# Side-chain replacements in a minibinder against a DUF1684 protein

The target is a DUF1684 domain-containing protein from Cytophagales, possibly one domain of a longer chain. Its site consists mostly of loops, and the starting binder is a helical protein of 64 residues.

Target sequence: MQDALFNDDNYIQPLLKEREEKDLSFRSRANSPFDDAGRRAFKNLVYYEPNLDYRVNASVEKLAQQDTLLMPLTNGSYEPYLRYGTASFELEGEQLKLMLYKKLTGEKDQLFVPFTDKTNGFETYGGGRFLDVPFEEGDKKVVLDFNRAYSPFCAYNPDYVCPVPPKNNRLSIAIPAGEKNYEGAH

Starting design: QSPDERELERLFREARRLVEELKRRSGESGKEDVAFRFVEQAYKRKNLVLLKILVEIYREEVEQ

Structure prediction before any mutation:
């Protein structure tokens, strides 16, 4: 629909700039998820090459009655999230769905999408990846841009406590886009 | 050895066994070498939850 408007100047370069800014953040003492040794050894994150095939429009169906999911966390505890609705999309000839979540506190203009796919534990972090999806209340469509998929901080430092993607958000295909596994300092 | 240490050792052994089976089936792809490093790192950091997740991932691959 608007794929012809996305090119090197208005998409690729901003995406690469975001990736460079994240690398700078990870090098900084104030913002890095690494311990000190990992931070000093850190150079850059590793990504799949940008691929517009993995930036998809999804139809949003808001749940008639939104309820709270107790999202499992990596320390065995739980954190409440609001189940907002489902995003339905087609990718690689497959019809796919992802549950869209909201934090009970925090930014009102984003949906949180923890997910897993067939790359996890191979080319990407085994615990899954996240999308932060811009939206406005009432939107019937959102963009799922898997080129912006990112690893939880637990991938870099297991002292962090992170959501474990629910089974409903396990995609049956590989999503070779976004952040890859970082095999940095040990 | 505590129960958590026993479970960590059990999961580590199981995850390694599953990755060895995947490597045997695939004929020496680099993909399984990365999987070994995931298992080793999770074990070194005593990350019980991640080891459980990795076992689930690799078991599903073996059973396909």

All structures and binding effects described here are predictions, and none has been measured. Each design modifies the template, the best design so far. Replaced residues belong to the binder, and the residues they contact belong to the target.

## 1. Position 31

The first design has arginine in place of Lys31, which rests against the target's Phe122 from helix 2. It comes out ahead in the prediction and becomes the template. Arginine keeps that contact and adds packing and a salt bridge with Glu123, probably helped by its longer reach.

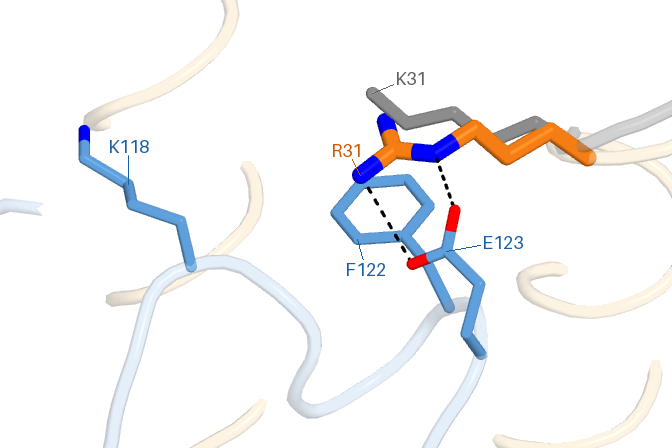
Arginine in place of Lys31 near Lys118, Phe122 and Glu123, with the old side chain gray, the new one orange and target residues blue. The close-ups each come from a single predicted structure, whose polar contacts are dashed; the discussion ignores those that don't recur across predictions.

## 2. Position 38

Tyrosine is tried in place of Phe38, which lies against Gly121, Phe122, Tyr125 and Asn181 from helix 2. The calculation strongly disfavors it. Tyrosine hydrogen-bonds to the Gly126 backbone but loses Phe122, suggesting that the hydroxyl fits only by displacing the ring.

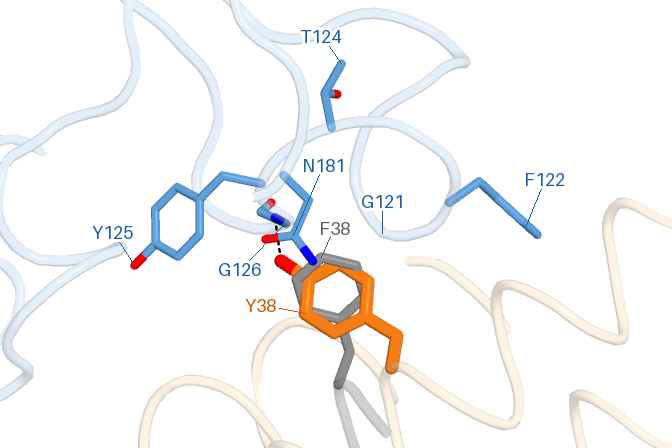
Tyrosine in place of Phe38, with Gly121, Phe122, Tyr125 and Gly126.

## 3. Positions 45 and 54

Lysine stands in place of Arg45, which touches Pro158, and methionine in place of Leu54, which grazes Gly121 and Gly126. This is a much poorer predicted binder. Lysine finds no stable partner, methionine only grazes Gly126, and the binder's Ile57 loses Gly126. Either replacement could be responsible.

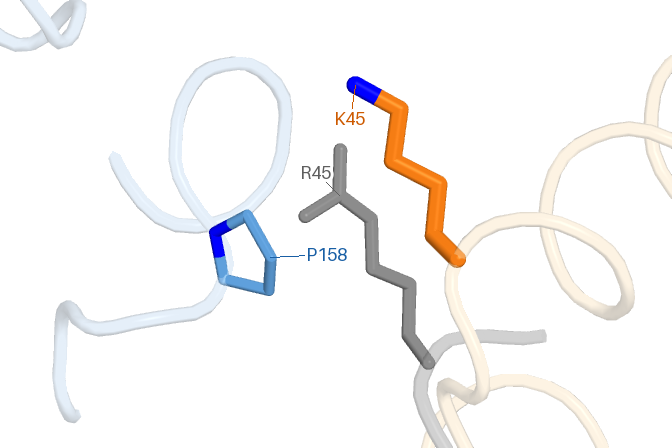
Lysine in place of Arg45, with Pro158.

## 4. Positions 49, 50, 56 and 58

In helix 3, asparagines go in place of Val49 and Leu50, which contact Thr74 and Gly126 respectively. Tyrosine replaces Glu56, loosely near Arg170, and phenylalanine replaces Tyr58, which meets Phe122 and hydrogen-bonds to the Gly121 backbone. The design falls far behind in the prediction. No reliable pose emerges, plausibly because nonpolar packing and a hydrogen-bond donor are removed together.

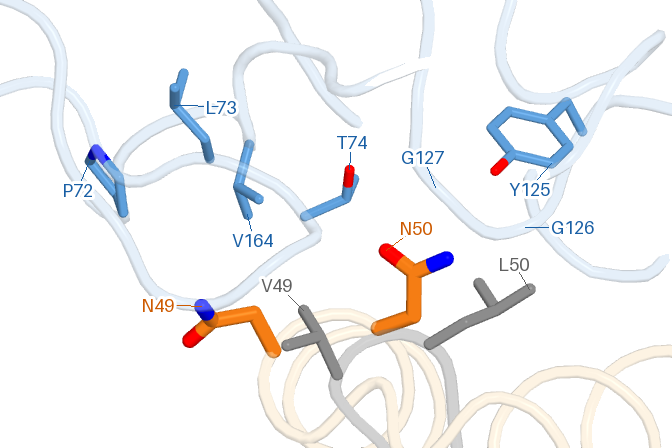
Asparagines in place of Val49 and Leu50, with Thr74, Tyr125 and Gly126.

## 5. Positions 31, 34, 54 and 57

Histidine goes in place of Arg31, the partner of Glu123, and methionine in place of Ile57, which touches Asn120 and Gly126. Leucine replaces Val34 and isoleucine replaces Leu54, both marginal contacts. The calculation heavily disfavors the combination. The binder shifts, the salt bridge disappears, Met57 moves to Thr116 and Arg170, and the binder's Phe38 leaves Gly121 and Asn181. No single cause can be separated out.

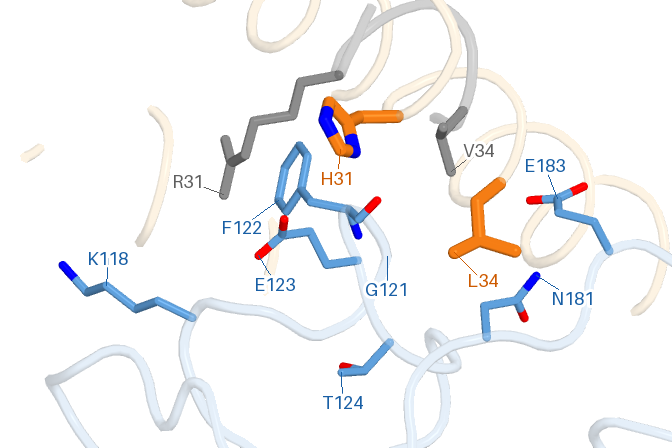
Histidine in place of Arg31 and leucine in place of Val34, with Gly121, Phe122, Glu123 and Asn181.

## 6. Positions 22 and 60

This design has arginine in place of Leu22, which contacts Phe122 from helix 1, and tyrosine in place of Glu60, which pairs with Arg170. Predicted binding is far poorer. The model cannot place the binder with confidence, perhaps because a charge enters a nonpolar contact while a salt bridge is removed.

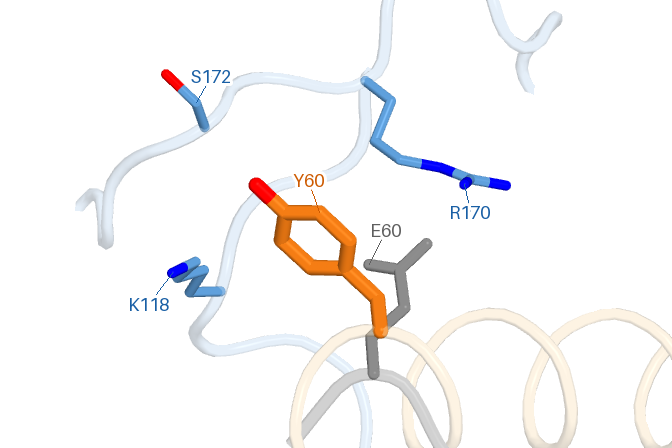
Tyrosine in place of Glu60, with Lys118, Arg170 and Ser172.

## 7. Position 58

Phenylalanine in place of Tyr58, the partner of Gly121 and Phe122, is now tried alone. It comes out far behind in the prediction, without a dependable pose. Only the hydroxyl is removed, so its bond to the Gly121 backbone likely anchors the binder. This loss could also suffice to explain design 4.

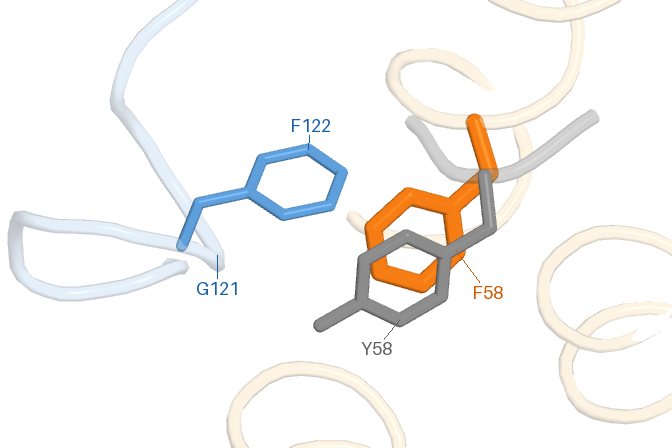
Phenylalanine in place of Tyr58, with Gly121 and Phe122.

## 8. Positions 34 and 45

Leucine goes in place of Val34, which only brushes Phe122, Asn181 and Glu183, and glutamate in place of Arg45, beside Pro158. The result is a better predicted binder and the new template. Leucine settles against Phe122 and Glu123, while glutamate retains Pro158. Fuller packing may explain the gain, though the replacements are not separated.

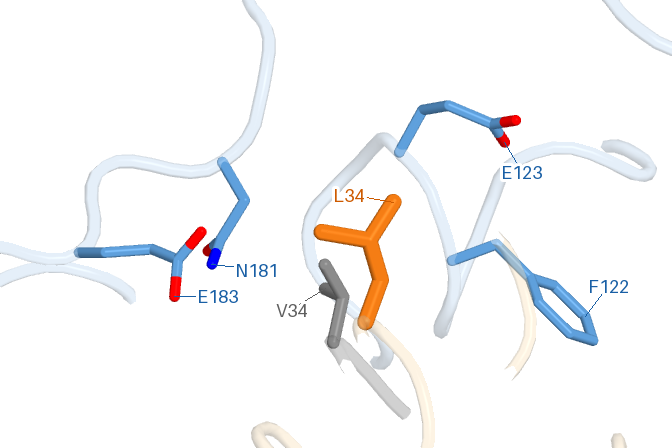
Leucine in place of Val34, with Phe122, Glu123, Asn181 and Glu183.

## 9. Positions 31 and 38

Histidine is tried in place of Arg31, salt-bridged to Glu123, with arginine in place of Phe38, whose contacts include Thr124 and Tyr125. The prediction is about level, and the template stays. Histidine hydrogen-bonds to Glu123, while Arg38 bonds to the Phe122 backbone and pairs with Glu183. These polar contacts may offset the lost ring packing and original salt bridge.

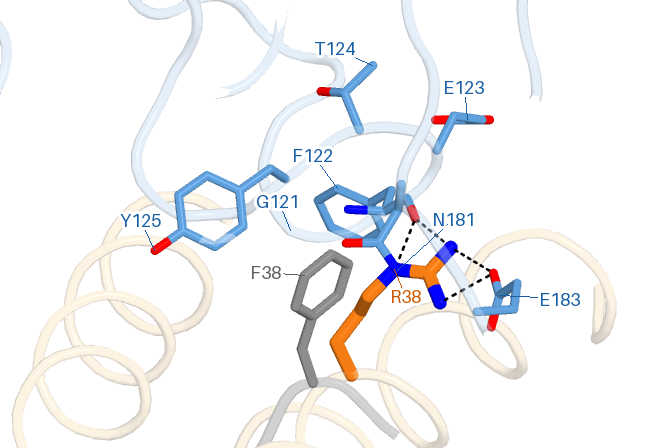
Arginine in place of Phe38, with Phe122, Thr124, Tyr125 and Glu183.

## 10. Position 56

Serine goes in place of Glu56, which has no lasting target contact. The calculation is essentially indifferent, and the template is kept. Serine also finds no partner, consistent with a position outside the interface.

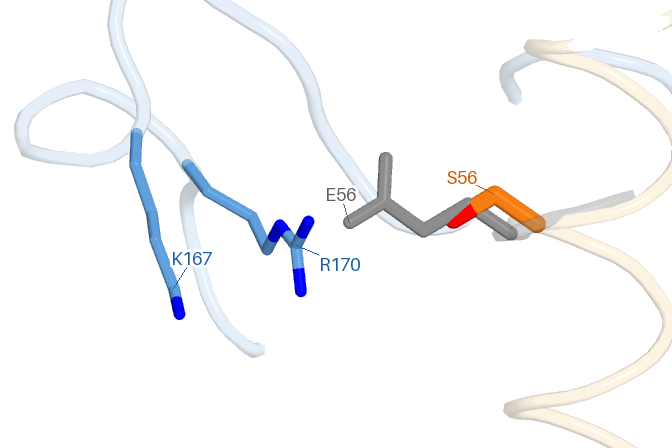
Serine in place of Glu56, with Lys167 and Arg170.

## 11. Position 34

Tryptophan is introduced in place of Leu34, which sits against Phe122 and Glu123. The design comes out behind in the prediction. Tryptophan keeps only Phe122, so its large, rigid ring probably fits this space less well.

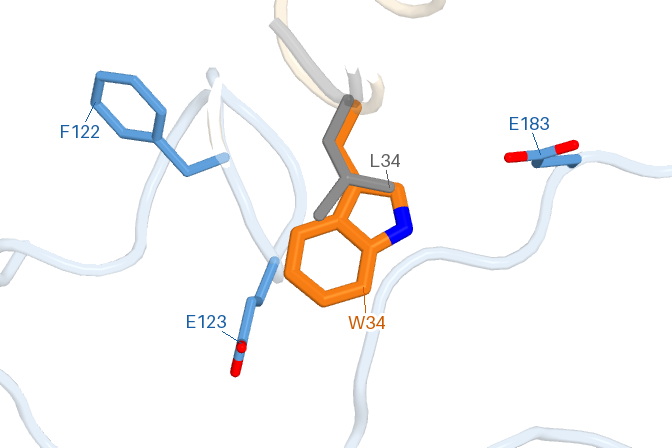
Tryptophan in place of Leu34, with Phe122, Glu123 and Glu183.

## 12. Positions 38, 41, 47 and 49

Glutamine goes in place of Phe38, which lies along the target's Gly121–Tyr125 stretch, and isoleucine in place of Val49, on Thr74. Lysine replaces Gln41 and arginine replaces the loop residue Asn47, which skim His186 and Pro158 respectively. The calculation favors this design, making it the template.

Gln38 hydrogen-bonds to the backbone of Phe122, Thr124 and Gly126, and Lys41 to that of Gly184. Arg47 lies against Pro158 and bonds to Tyr125 and the Cys154 backbone, while Ile49 also reaches Asn75. Satisfying exposed backbone groups plausibly helps, but the credit cannot be divided.

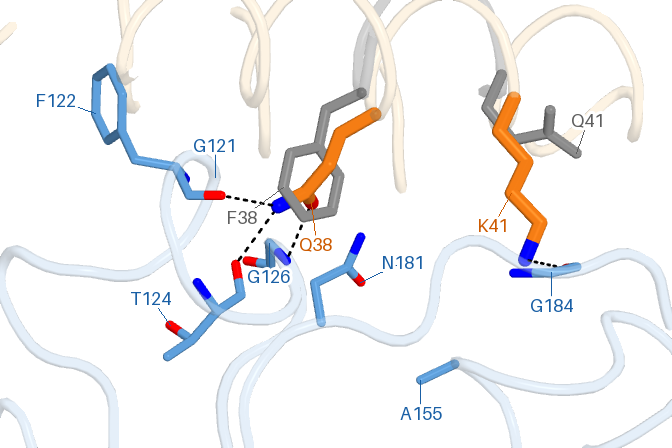
Glutamine in place of Phe38 and lysine in place of Gln41, with Phe122, Thr124, Gly126 and Gly184.

## 13. Positions 38 and 47

Isoleucine stands in place of Gln38, bonded to the target backbone, and methionine in place of Arg47, bonded to Tyr125 and Cys154. This is a far poorer predicted binder. Both new side chains still pack, but neither reproduces those hydrogen bonds, which probably accounts for the decline.

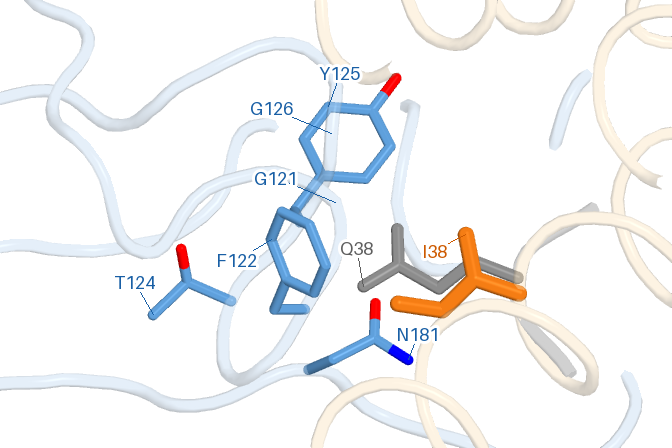
Isoleucine in place of Gln38, with Gly121, Phe122, Thr124 and Gly126.

## 14. Positions 4, 13, 28 and 52

Arginines go in place of Asp4 and Lys52, aspartate in place of Arg13, and glycine in place of Glu28. None of the original residues touches the target consistently. The design is strongly disfavored by the calculation and has no trustworthy pose. Contacts do not explain this, although the binder's own fold may be disturbed.

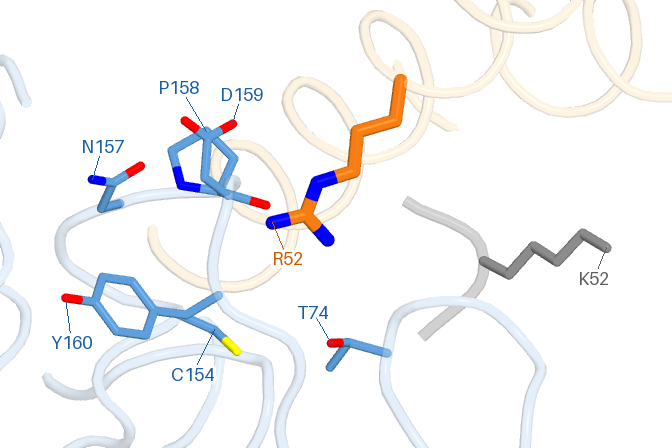
Arginine in place of Lys52, overlaid on the template's pose, with Thr74, Pro158 and Asp159.

## 15. Positions 38 and 50

Isoleucine in place of Gln38, the backbone partner, now accompanies threonine in place of Leu50, which covers Tyr125 and Gly126. The design trails far behind in the prediction. Its pose is uncertain, possibly because hydrogen bonding and packing around Gly126 weaken together.

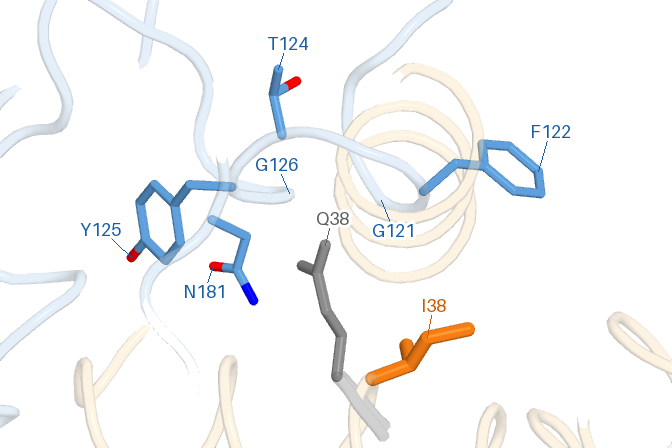
Isoleucine in place of Gln38, overlaid on the template's pose, with Phe122, Thr124 and Gly126.

## 16. Positions 22 and 56

Phenylalanine goes in place of Leu22, against Phe122, and aspartate in place of Glu56, which lacks a partner. Predicted binding is about unchanged, so the template stands. The new ring keeps the Phe122 contact, suggesting that either nonpolar side chain serves, and aspartate remains unengaged.

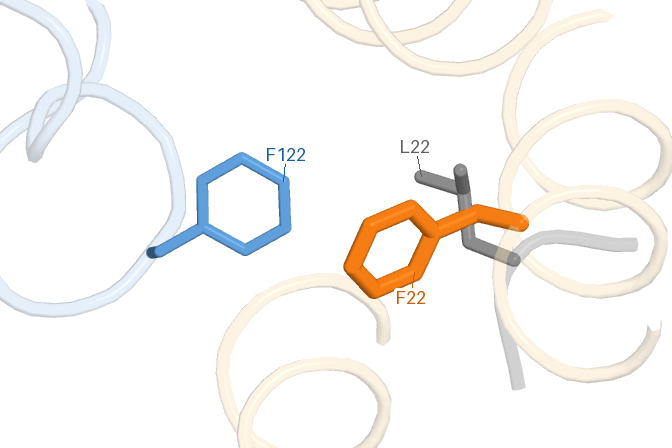
Phenylalanine in place of Leu22, with Phe122.

## 17. Position 47

Tryptophan is tried in place of Arg47, which engages Tyr125, Cys154 and Pro158. The calculation disfavors it by a wide margin and yields no credible pose. Since the shorter asparagine is tolerated in earlier templates, bulk may matter alongside the loss of arginine's hydrogen bonds.

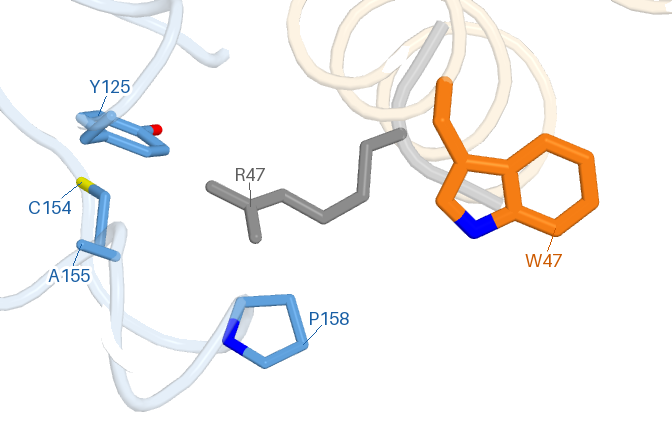
Tryptophan in place of Arg47, overlaid on the template's pose, with Tyr125, Cys154 and Pro158.

## 18. Positions 37 and 58

Phenylalanine goes in place of Arg37, salt-bridged to Glu183, and tryptophan in place of Tyr58, bonded to the Gly121 backbone. The design is a much poorer predicted binder. Both rings maintain packing, but both polar links vanish, and the binder's Lys41 loses Gly184. Design 7 suggests that the missing hydroxyl contributes.

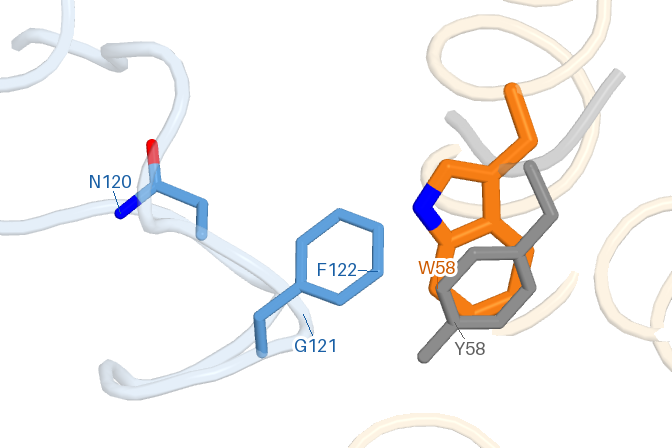
Tryptophan in place of Tyr58, with Asn120, Gly121 and Phe122.

## What the target asks of a binder

Design 12 is the best overall, far ahead of the start in the prediction and with a confidently modelled interface. It carries Arg31, Leu34, Gln38, Lys41, Glu45, Arg47 and Ile49 from the accepted replacements.

Final design: QSPDERELERLFREARRLVEELKRRSGESGREDLAFRQVEKAYKEKRLILLKILVEIYREEVEQ

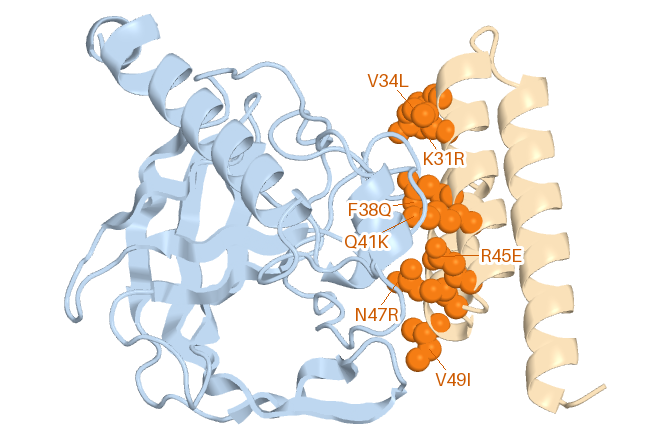
The final complex, with the target pale blue, the binder pale orange and side chains that differ from the start as orange spheres.

The predictions favor nonpolar packing around the target's Phe122, supplied by the binder's Leu22, Leu34, Ala35 and Tyr58, with further packing from helix 3 through Ile49, Leu50, Ile53 and Ile57. They also favor side chains that hydrogen-bond to the target backbone. Tyr58 has the clearest support, while Gln38, Lys41 and Arg47 are introduced only as a group. The binder's Arg31, Arg37 and Glu60 complement the target's Glu123, Glu183 and Arg170, and position 56 tolerates serine or aspartate.

The calculations argue against removing the Tyr58 hydroxyl, against tyrosine at 38, and against tryptophan at 34 or 47. Isoleucine at 38 and polar residues at 50 also look unfavorable, though they appear only in combinations. Even positions without target contacts call for caution when several change at once.